# Nanobody variants against a CBS domain-containing protein

Target, a CBS domain-containing protein: MAQHISEIMTADPITVEPRTTLSEVARLMRDEDFGEVLISDQDQLRGVVTDRDLVVRAMADARDVNSTYAQDVCSSDVVTCAPDAEIDEAVRLMRENAVRRLPVVDGDELVGTVTIGDLALERDPHSALADVSSAEPNR

Starting nanobody, numbered sequentially along the chain: EVQLVESGGGLVQPGRSLTLSCAASGFTFRDYTMGWYRQAPGKQRELVAAIYATRPIYADSVKGRFTISRDNAKNSIYLQMNSLRPEDTALYYCAAVNLGYTGESYWGQGTQVTVSS

Structure prediction before any mutation:
Amino acid sequence: MAQHISEIMTADPITVEPRTTLSEVARLMRDEDFGEVLISDQDQLRGVVTDRDLVVRAMADARDVNSTYAQDVCSSDVVTCAPDAEIDEAVRLMRENAVRRLPVVDGDELVGTVTIGDLALERDPHSALADVSSAEPNR
Amino acid sequence: EVQLVESGGGLVQPGRSLTLSCAASGFTFRDYTMGWYRQAPGKQRELVAAIYATRPIYADSVKGRFTISRDNAKNSIYLQMNSLRPEDTALYYCAAVNLGYTGESYWGQGTQVTVSS
Repeated sequence: MAQHISEIMTADPITVEPRTTLSEVARLMRDEDFGEVLISDQDQLRGVVTDRDLVVRAMADARDVNSTYAQDVCSSDVVTCAPDAEIDEAVRLMRENAVRRLPVVDGDELVGTVTIGDLALERDPHSALADVSSAEPNR
Repeated sequence: EVQLVESGGGLVQPGRSLTLSCAASGFTFRDYTMGWYRQAPGKQRELVAAIYATRPIYADSVKGRFTISRDNAKNSIYLQMNSLRPEDTALYYCAAVNLGYTGESYWGQGTQVTVSS
């Protein structure tokens, strides 16, 4: 059984650079069926852009999505965990913050991501899935 | 030529319901992200609800009371507004944007919703 997040995380997460255009972000979200995309600059986590950010900030401001960048609309207040965090701590963070995915950050460096499904497989499928499935979806 | 035509606004008492409709023409409806936005006097335009890909997105202030839906066969979106409150009073706009490619966006003229006792 894995004891630490680094043992089960997805290394090399899908990210965009800060100057990625909103149209590119929108295509990535649609193609990958993600509700959010992480922004990384030289492997450092800079923020997150959500589908809400696209429809709120880009549309309401009548912005040109081909010349507005991810950095201009992103949120930098992102809940993360460390690679040496225990599985139970990640479960608690997801439940307390109502998120289904955590970026894994080592110091300043984004090193991976972990999802609700990753944690369920490692802990106890019946118990862990029941606890996390009652949390609100990530917004 | 592109048209977004809103309808269904009006004057209603608090607690009542309205359904807004937006009929679209002049573009490939399936390719556009569609949504409802509103602007109250003296305030900035704000998102009410949108359908991004297949997911509905709601402002926190309307979640649980409003429901957005999309009918691609009729080139239309709808907003069911239940349990209306005076703070929902605003001009409601239908909007369309091609987020993933051209960035082309279209806005309707708006339909007024007034909620007062």

All structures and binding effects described here were computed, not measured.

1. Tyr101Glu+Gly103Phe made predicted binding much weaker than for the starting design. In the binder's CDR3, Tyr101 had made a backbone hydrogen bond to target Asn66, while Gly103 had only grazed the target loop at Val65 and Asn66. The variant could not be placed reliably on the target. A phenyl ring may have crowded that loop, but the two changes could not be separated. The starting design remained the current lead.

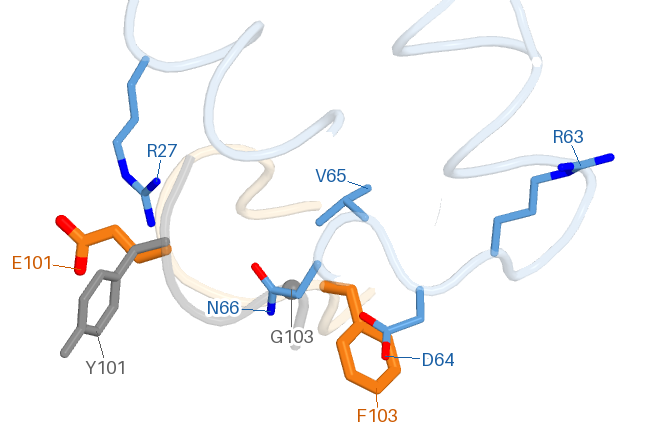
Tyr101Glu+Gly103Phe near target Arg27, Val65 and Asn66, with old side chains gray, new ones orange and target residues blue. Only one of the repeated predictions is pictured each time, with dashes for its possible hydrogen bonds; the text counts only contacts that most of the models share.

2. With Gly100Trp+Tyr101Thr in place, modelled binding was weaker than for the current lead. Binder Gly100 and Tyr101 had made backbone hydrogen bonds to target Arg27 and Asn66, respectively. Such bonds need no particular side chain but depend on loop shape, which the pair may have disturbed. No dependable pose emerged to confirm this.

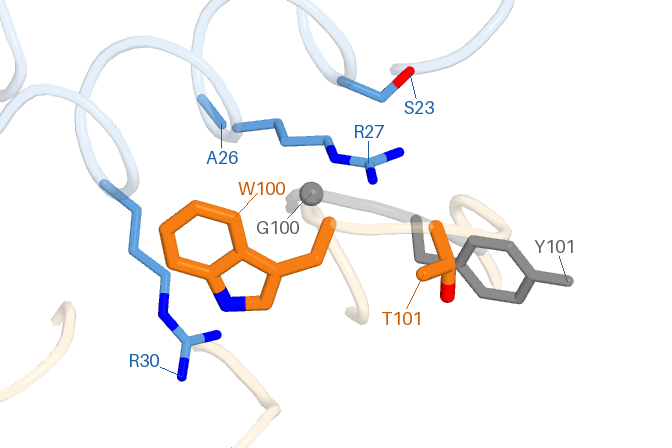
Gly100Trp+Tyr101Thr beside target Ser23, Ala26, Arg27 and Arg30.

3. Carrying Asn98Ser+Leu99Tyr, the binder was predicted to bind far worse. Both CDR3 residues had made only glancing contact, Asn98 with target Val65 and Leu99 with a mostly nonpolar target patch including Ala26, Leu54 and Val65. Tyrosine was perhaps too large or polar there, although the variant's placement was uncertain.

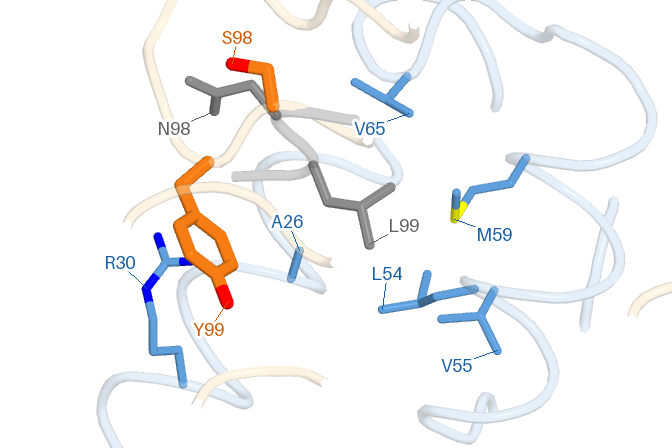
Asn98Ser+Leu99Tyr laid onto the earlier design's pose, with target Ala26, Leu54, Met59 and Val65.

4. With Arg55Gly+Val97Leu, the binder was expected to bind much less tightly. Arg55 in CDR2 had formed a salt bridge with target Asp51, and Val97 in CDR3 had rested against target Met59. Glycine cannot supply that charge, and leucine reaches farther than valine. Either could have contributed, and the complex was too uncertain to say more.

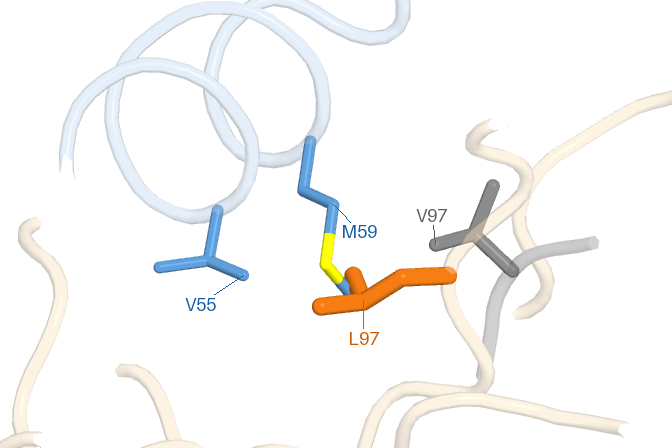
Val97Leu superimposed on the earlier design's pose, with target Val55 and Met59.

5. When Ala50Leu+Ile57Ala was introduced into the current lead, computed binding was greatly weakened. Binder Ala50 had sat against target Val55, and binder Ile57 had covered Asp51, Arg52 and Val55 on the same target helix. No clear binding mode remained. Adding bulk at one position while removing it at the other plausibly spoiled the fit along this helix.

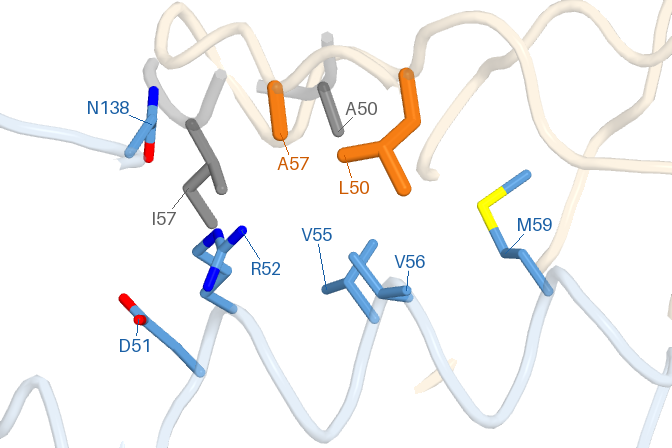
Ala50Leu+Ile57Ala with target Asp51, Arg52, Val55, Val56 and Met59.

6. Val97Ile+Gly103Ile made predicted binding weaker. Binder Val97 had leaned on target Met59, and binder Gly103 had brushed target Val65 and Asn66. Both replacements added bulk, so crowding in CDR3 was again a possible cause, but the new contacts could not be established.

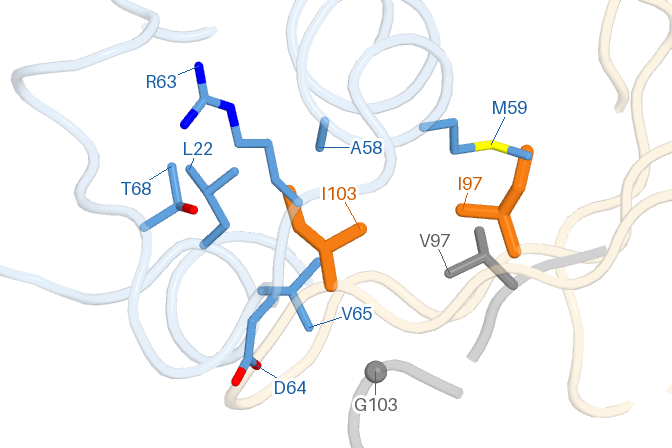
Val97Ile+Gly103Ile laid onto the earlier design's pose, with target Ala58, Met59, Asp64 and Val65.

7. With Tyr52Leu+Leu99Gly in place, modelled binding was far weaker than for the current lead. Tyr52 in CDR2 had hydrogen-bonded to the backbone of target Ala26 and lain against target Asp51 and Leu54, bridging two helices. Leucine lacks the flat ring, and glycine left no side chain at binder position 99. Lost nonpolar contact was a reasonable inference, though there was no trustworthy pose.

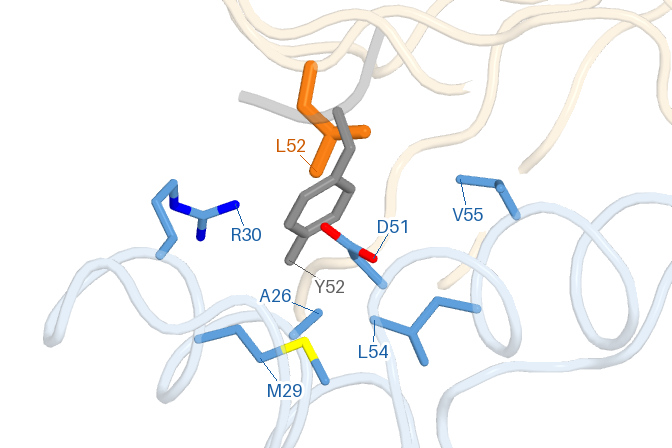
Tyr52Leu overlaid on the earlier design's pose, among target Ala26, Met29, Asp51 and Leu54.

8. The binder bearing Tyr52Gly+Tyr101Leu was predicted to bind much worse. Glycine removed the whole side chain that had reached target Ala26, Asp51 and Leu54, probably leaving a gap. With the complex poorly defined, it was unclear whether binder position 101 kept its backbone bond to target Asn66.

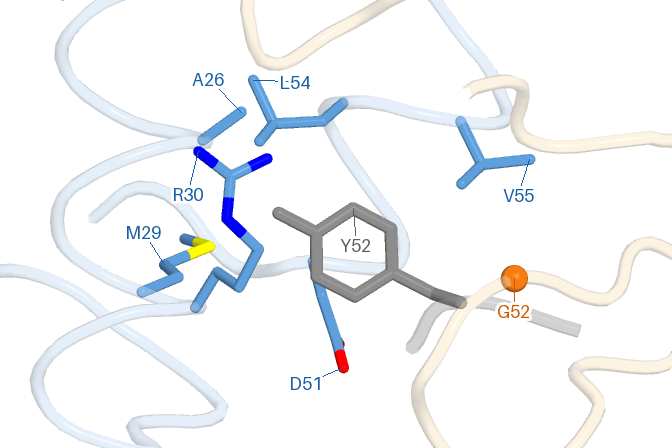
Tyr52Gly with target Ala26, Met29, Asp51 and Leu54.

9. With Tyr52Phe+Ala53Leu, the binder was expected to bind more tightly. Binder Phe52 gave up the hydrogen bond but nestled against target Ala26 and Met29 as well as Asp51 and Leu54, suggesting that the ring mattered more than the hydroxyl. Binder Ala53 had made no consistent contact, whereas the longer Leu53 reached target Arg30, whose aliphatic stem can accept nonpolar packing. Binder Thr33 also gained contact with target Met59. Neither change could be credited alone, and both were carried forward in the current lead.

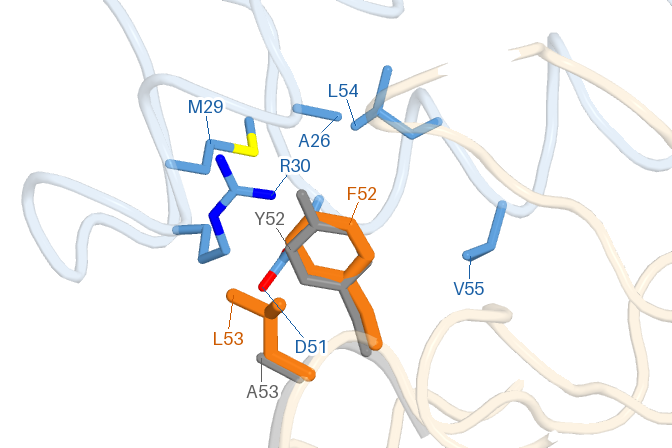
Tyr52Phe+Ala53Leu among target Ala26, Met29, Arg30, Asp51 and Leu54.

10. When Ile57Glu+Leu99Phe was introduced into the current lead, predicted binding was sharply weakened. Binder Ile57 had lain over target Asp51, Arg52 and Val55, and in this lead Leu99 had touched target Met59. Glutamate may have been repelled by Asp51, or phenylalanine may have been too bulky. No reliable placement distinguished these explanations.

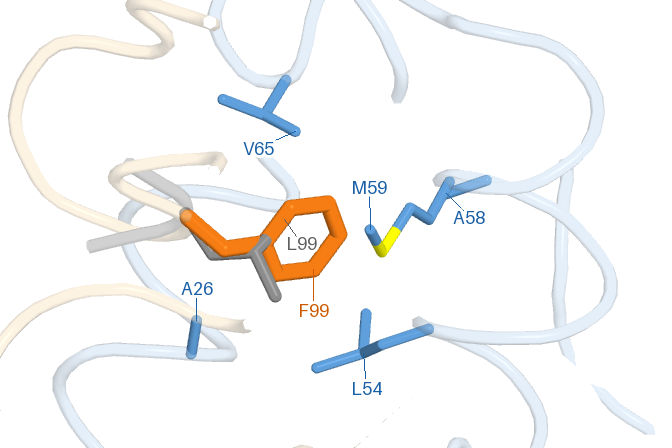
Leu99Phe with target Ala26, Leu54, Ala58, Met59 and Val65.

11. Phe52Ile+Arg55Lys made computed binding weaker. Binder Ile52 touched target Asp51 and Val55 but lost the ring's contacts with Ala26, Met29 and Leu54. Binder Arg55 had formed salt bridges with target Asp33 and Asp51 and a hydrogen bond to the Phe34 backbone; of these, lysine, lacking arginine's broad head group, kept only the Asp51 bridge. Binder Leu99 gained target Leu54, but binder Thr33, Leu53 and Tyr101 lost their links to target Met59, Arg30 and Asn66, respectively.

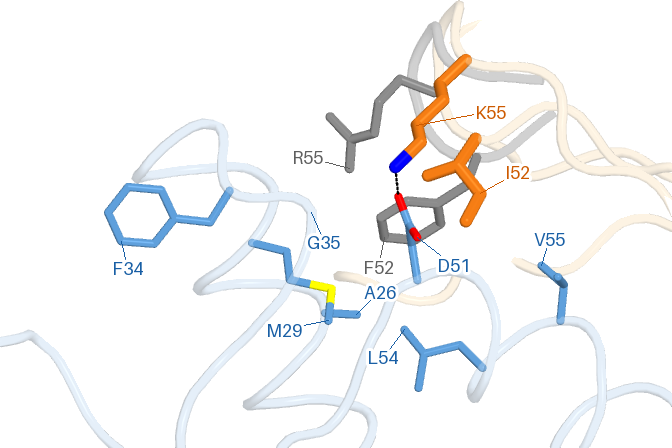
Phe52Ile+Arg55Lys with target Ala26, Met29, Phe34, Asp51 and Val55.

12. With Arg55Ser+Gly100Ser in place, modelled binding was weaker than for the current lead. Binder Ser55 hydrogen-bonded to target Asp51 and touched Arg52 but, being neutral, could not replace the salt bridges. Binder Ser100 lost glycine's backbone bond to target Arg27 and only skimmed Ser23 and Asn66. The binder shifted, rearranging its contacts around target Val55, Met59 and Ala60. The new interactions apparently did not repay those lost.

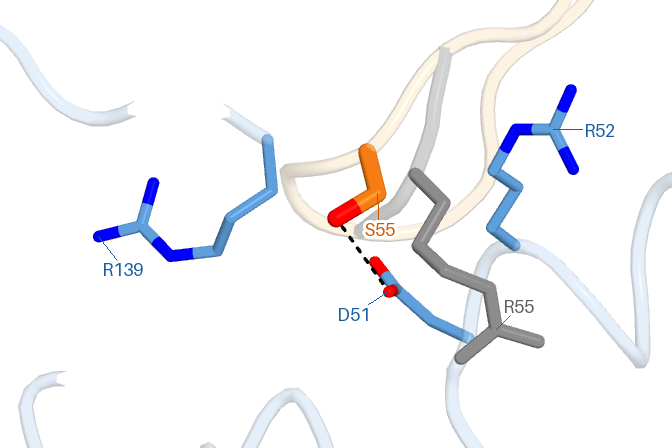
Arg55Ser with target Asp51, Arg52 and Arg139, the old binder laid onto the new pose.

13. Given Tyr58Trp+Gly103Ala, the binder was predicted to bind far worse. Binder Tyr58 had made a backbone hydrogen bond to target Arg52, and binder Gly103 had lightly touched target Val65 and Asn66. The variant had no well-defined pose, and those modest contacts did not explain so large a loss. Position 103 may have needed glycine's small size or flexibility.

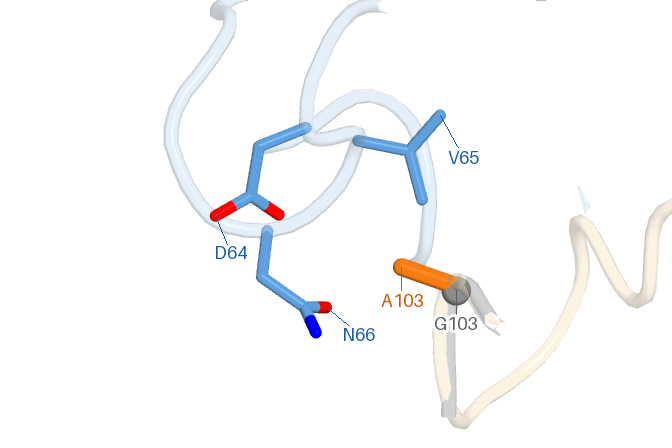
Gly103Ala beside target Asp64, Val65 and Asn66.

14. With Tyr58Lys+Asn98Asp, the binder was expected to bind more tightly. Binder Lys58 kept the backbone bond to target Arg52, and binder Asp98 just reached target Val65, where asparagine had made no lasting contact. These contacts did not explain the gain. Elsewhere, binder Tyr37 moved its hydrogen bond from the backbone of target Val55 to that of Met59, and binder Leu47 gained target Met59 and Ala60. Binder Tyr37 and Ala50 lost their packing against target Ala60 and Val55, respectively. Both changes joined the current lead.

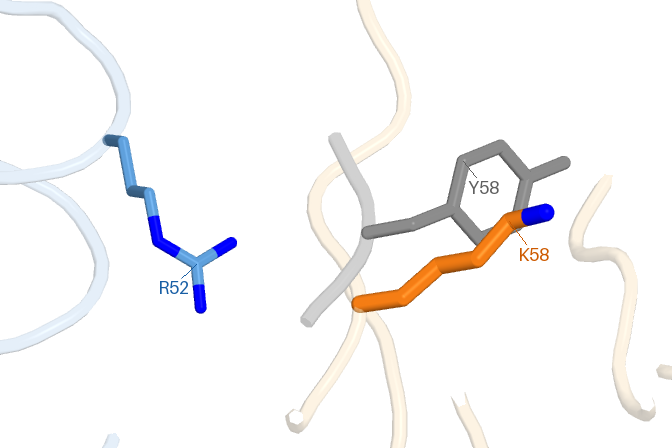
Tyr58Lys beside target Arg52.

15. When Ile57Tyr+Gly100Phe was introduced into the current lead, predicted binding was improved. Binder Tyr57 still covered target Arg52 and Val55, exchanging Asp51 for Val56. Binder Phe100 retained the backbone bond to target Arg27 and added packing against Ala26, Arg27 and Arg30. The helical surface covered by the rings probably outweighed two losses, binder Lys58's bond to target Arg52 and binder Val97's contact with target Met59. Both changes were kept, their separate contributions unknown.

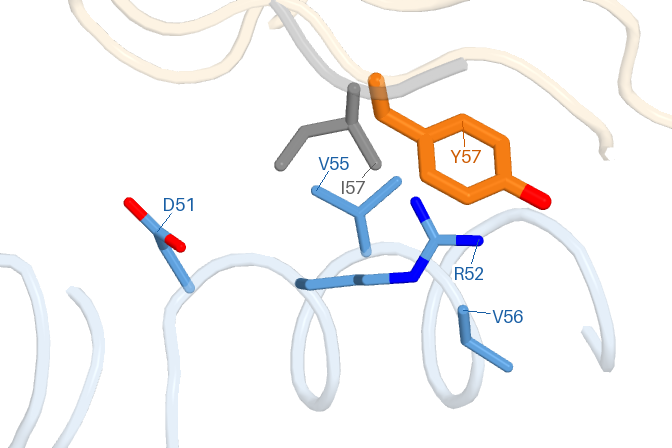
Ile57Tyr with target Asp51, Arg52, Val55 and Val56.

The best design overall carried Tyr52Phe+Ala53Leu+Ile57Tyr+Tyr58Lys+Asn98Asp+Gly100Phe and was predicted to bind far better than the starting nanobody, with a confidently modelled interface.

Final sequence: EVQLVESGGGLVQPGRSLTLSCAASGFTFRDYTMGWYRQAPGKQRELVAAIFLTRPYKADSVKGRFTISRDNAKNSIYLQMNSLRPEDTALYYCAAVDLFYTGESYWGQGTQVTVSS

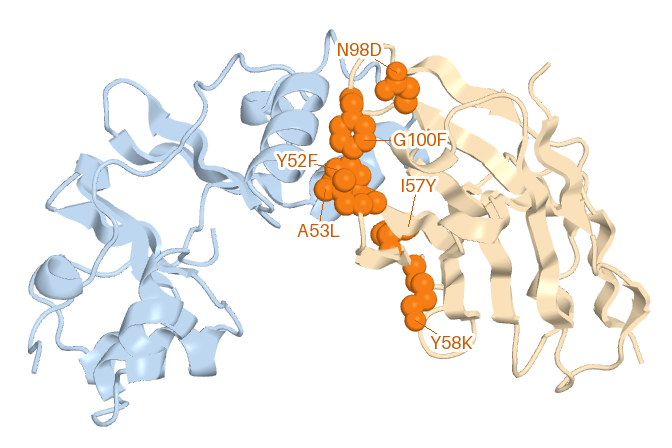
The whole final complex, with the target pale blue, the binder pale orange and side chains that differ from the start as orange spheres.

The predictions favored broad nonpolar coverage of two target helices, one bearing Ala26 to Arg30 and the other Asp51 to Ala60. In the binder's CDR2, this meant an aromatic ring at 52 spanning both, leucine at 53 against target Met29 and Arg30, and tyrosine at 57 along target Arg52, Val55 and Val56. In CDR3, Phe100 and Tyr101 combined ring packing with backbone bonds to target Arg27 and Asn66. Binder Thr33, Tyr37, Leu47, Ala50 and Leu99 surrounded target Met59. Complementary charges completed the interface, binder Arg55 pairing with target Asp51 and binder Asp60 with target Arg52. Binder Lys58 and Asp98 were favored together without a clear structural reason.

Because changes always came in pairs, advice on any single binder position was tentative. The predictions disfavored variants that removed the ring at 52 or 101, replaced Arg55 or Leu99, put a small or acidic residue at 57, or enlarged Ala50, Val97 or Gly103. They also did not favor bulk for its own sake: the variants with tryptophan at 58 or 100 both fell behind.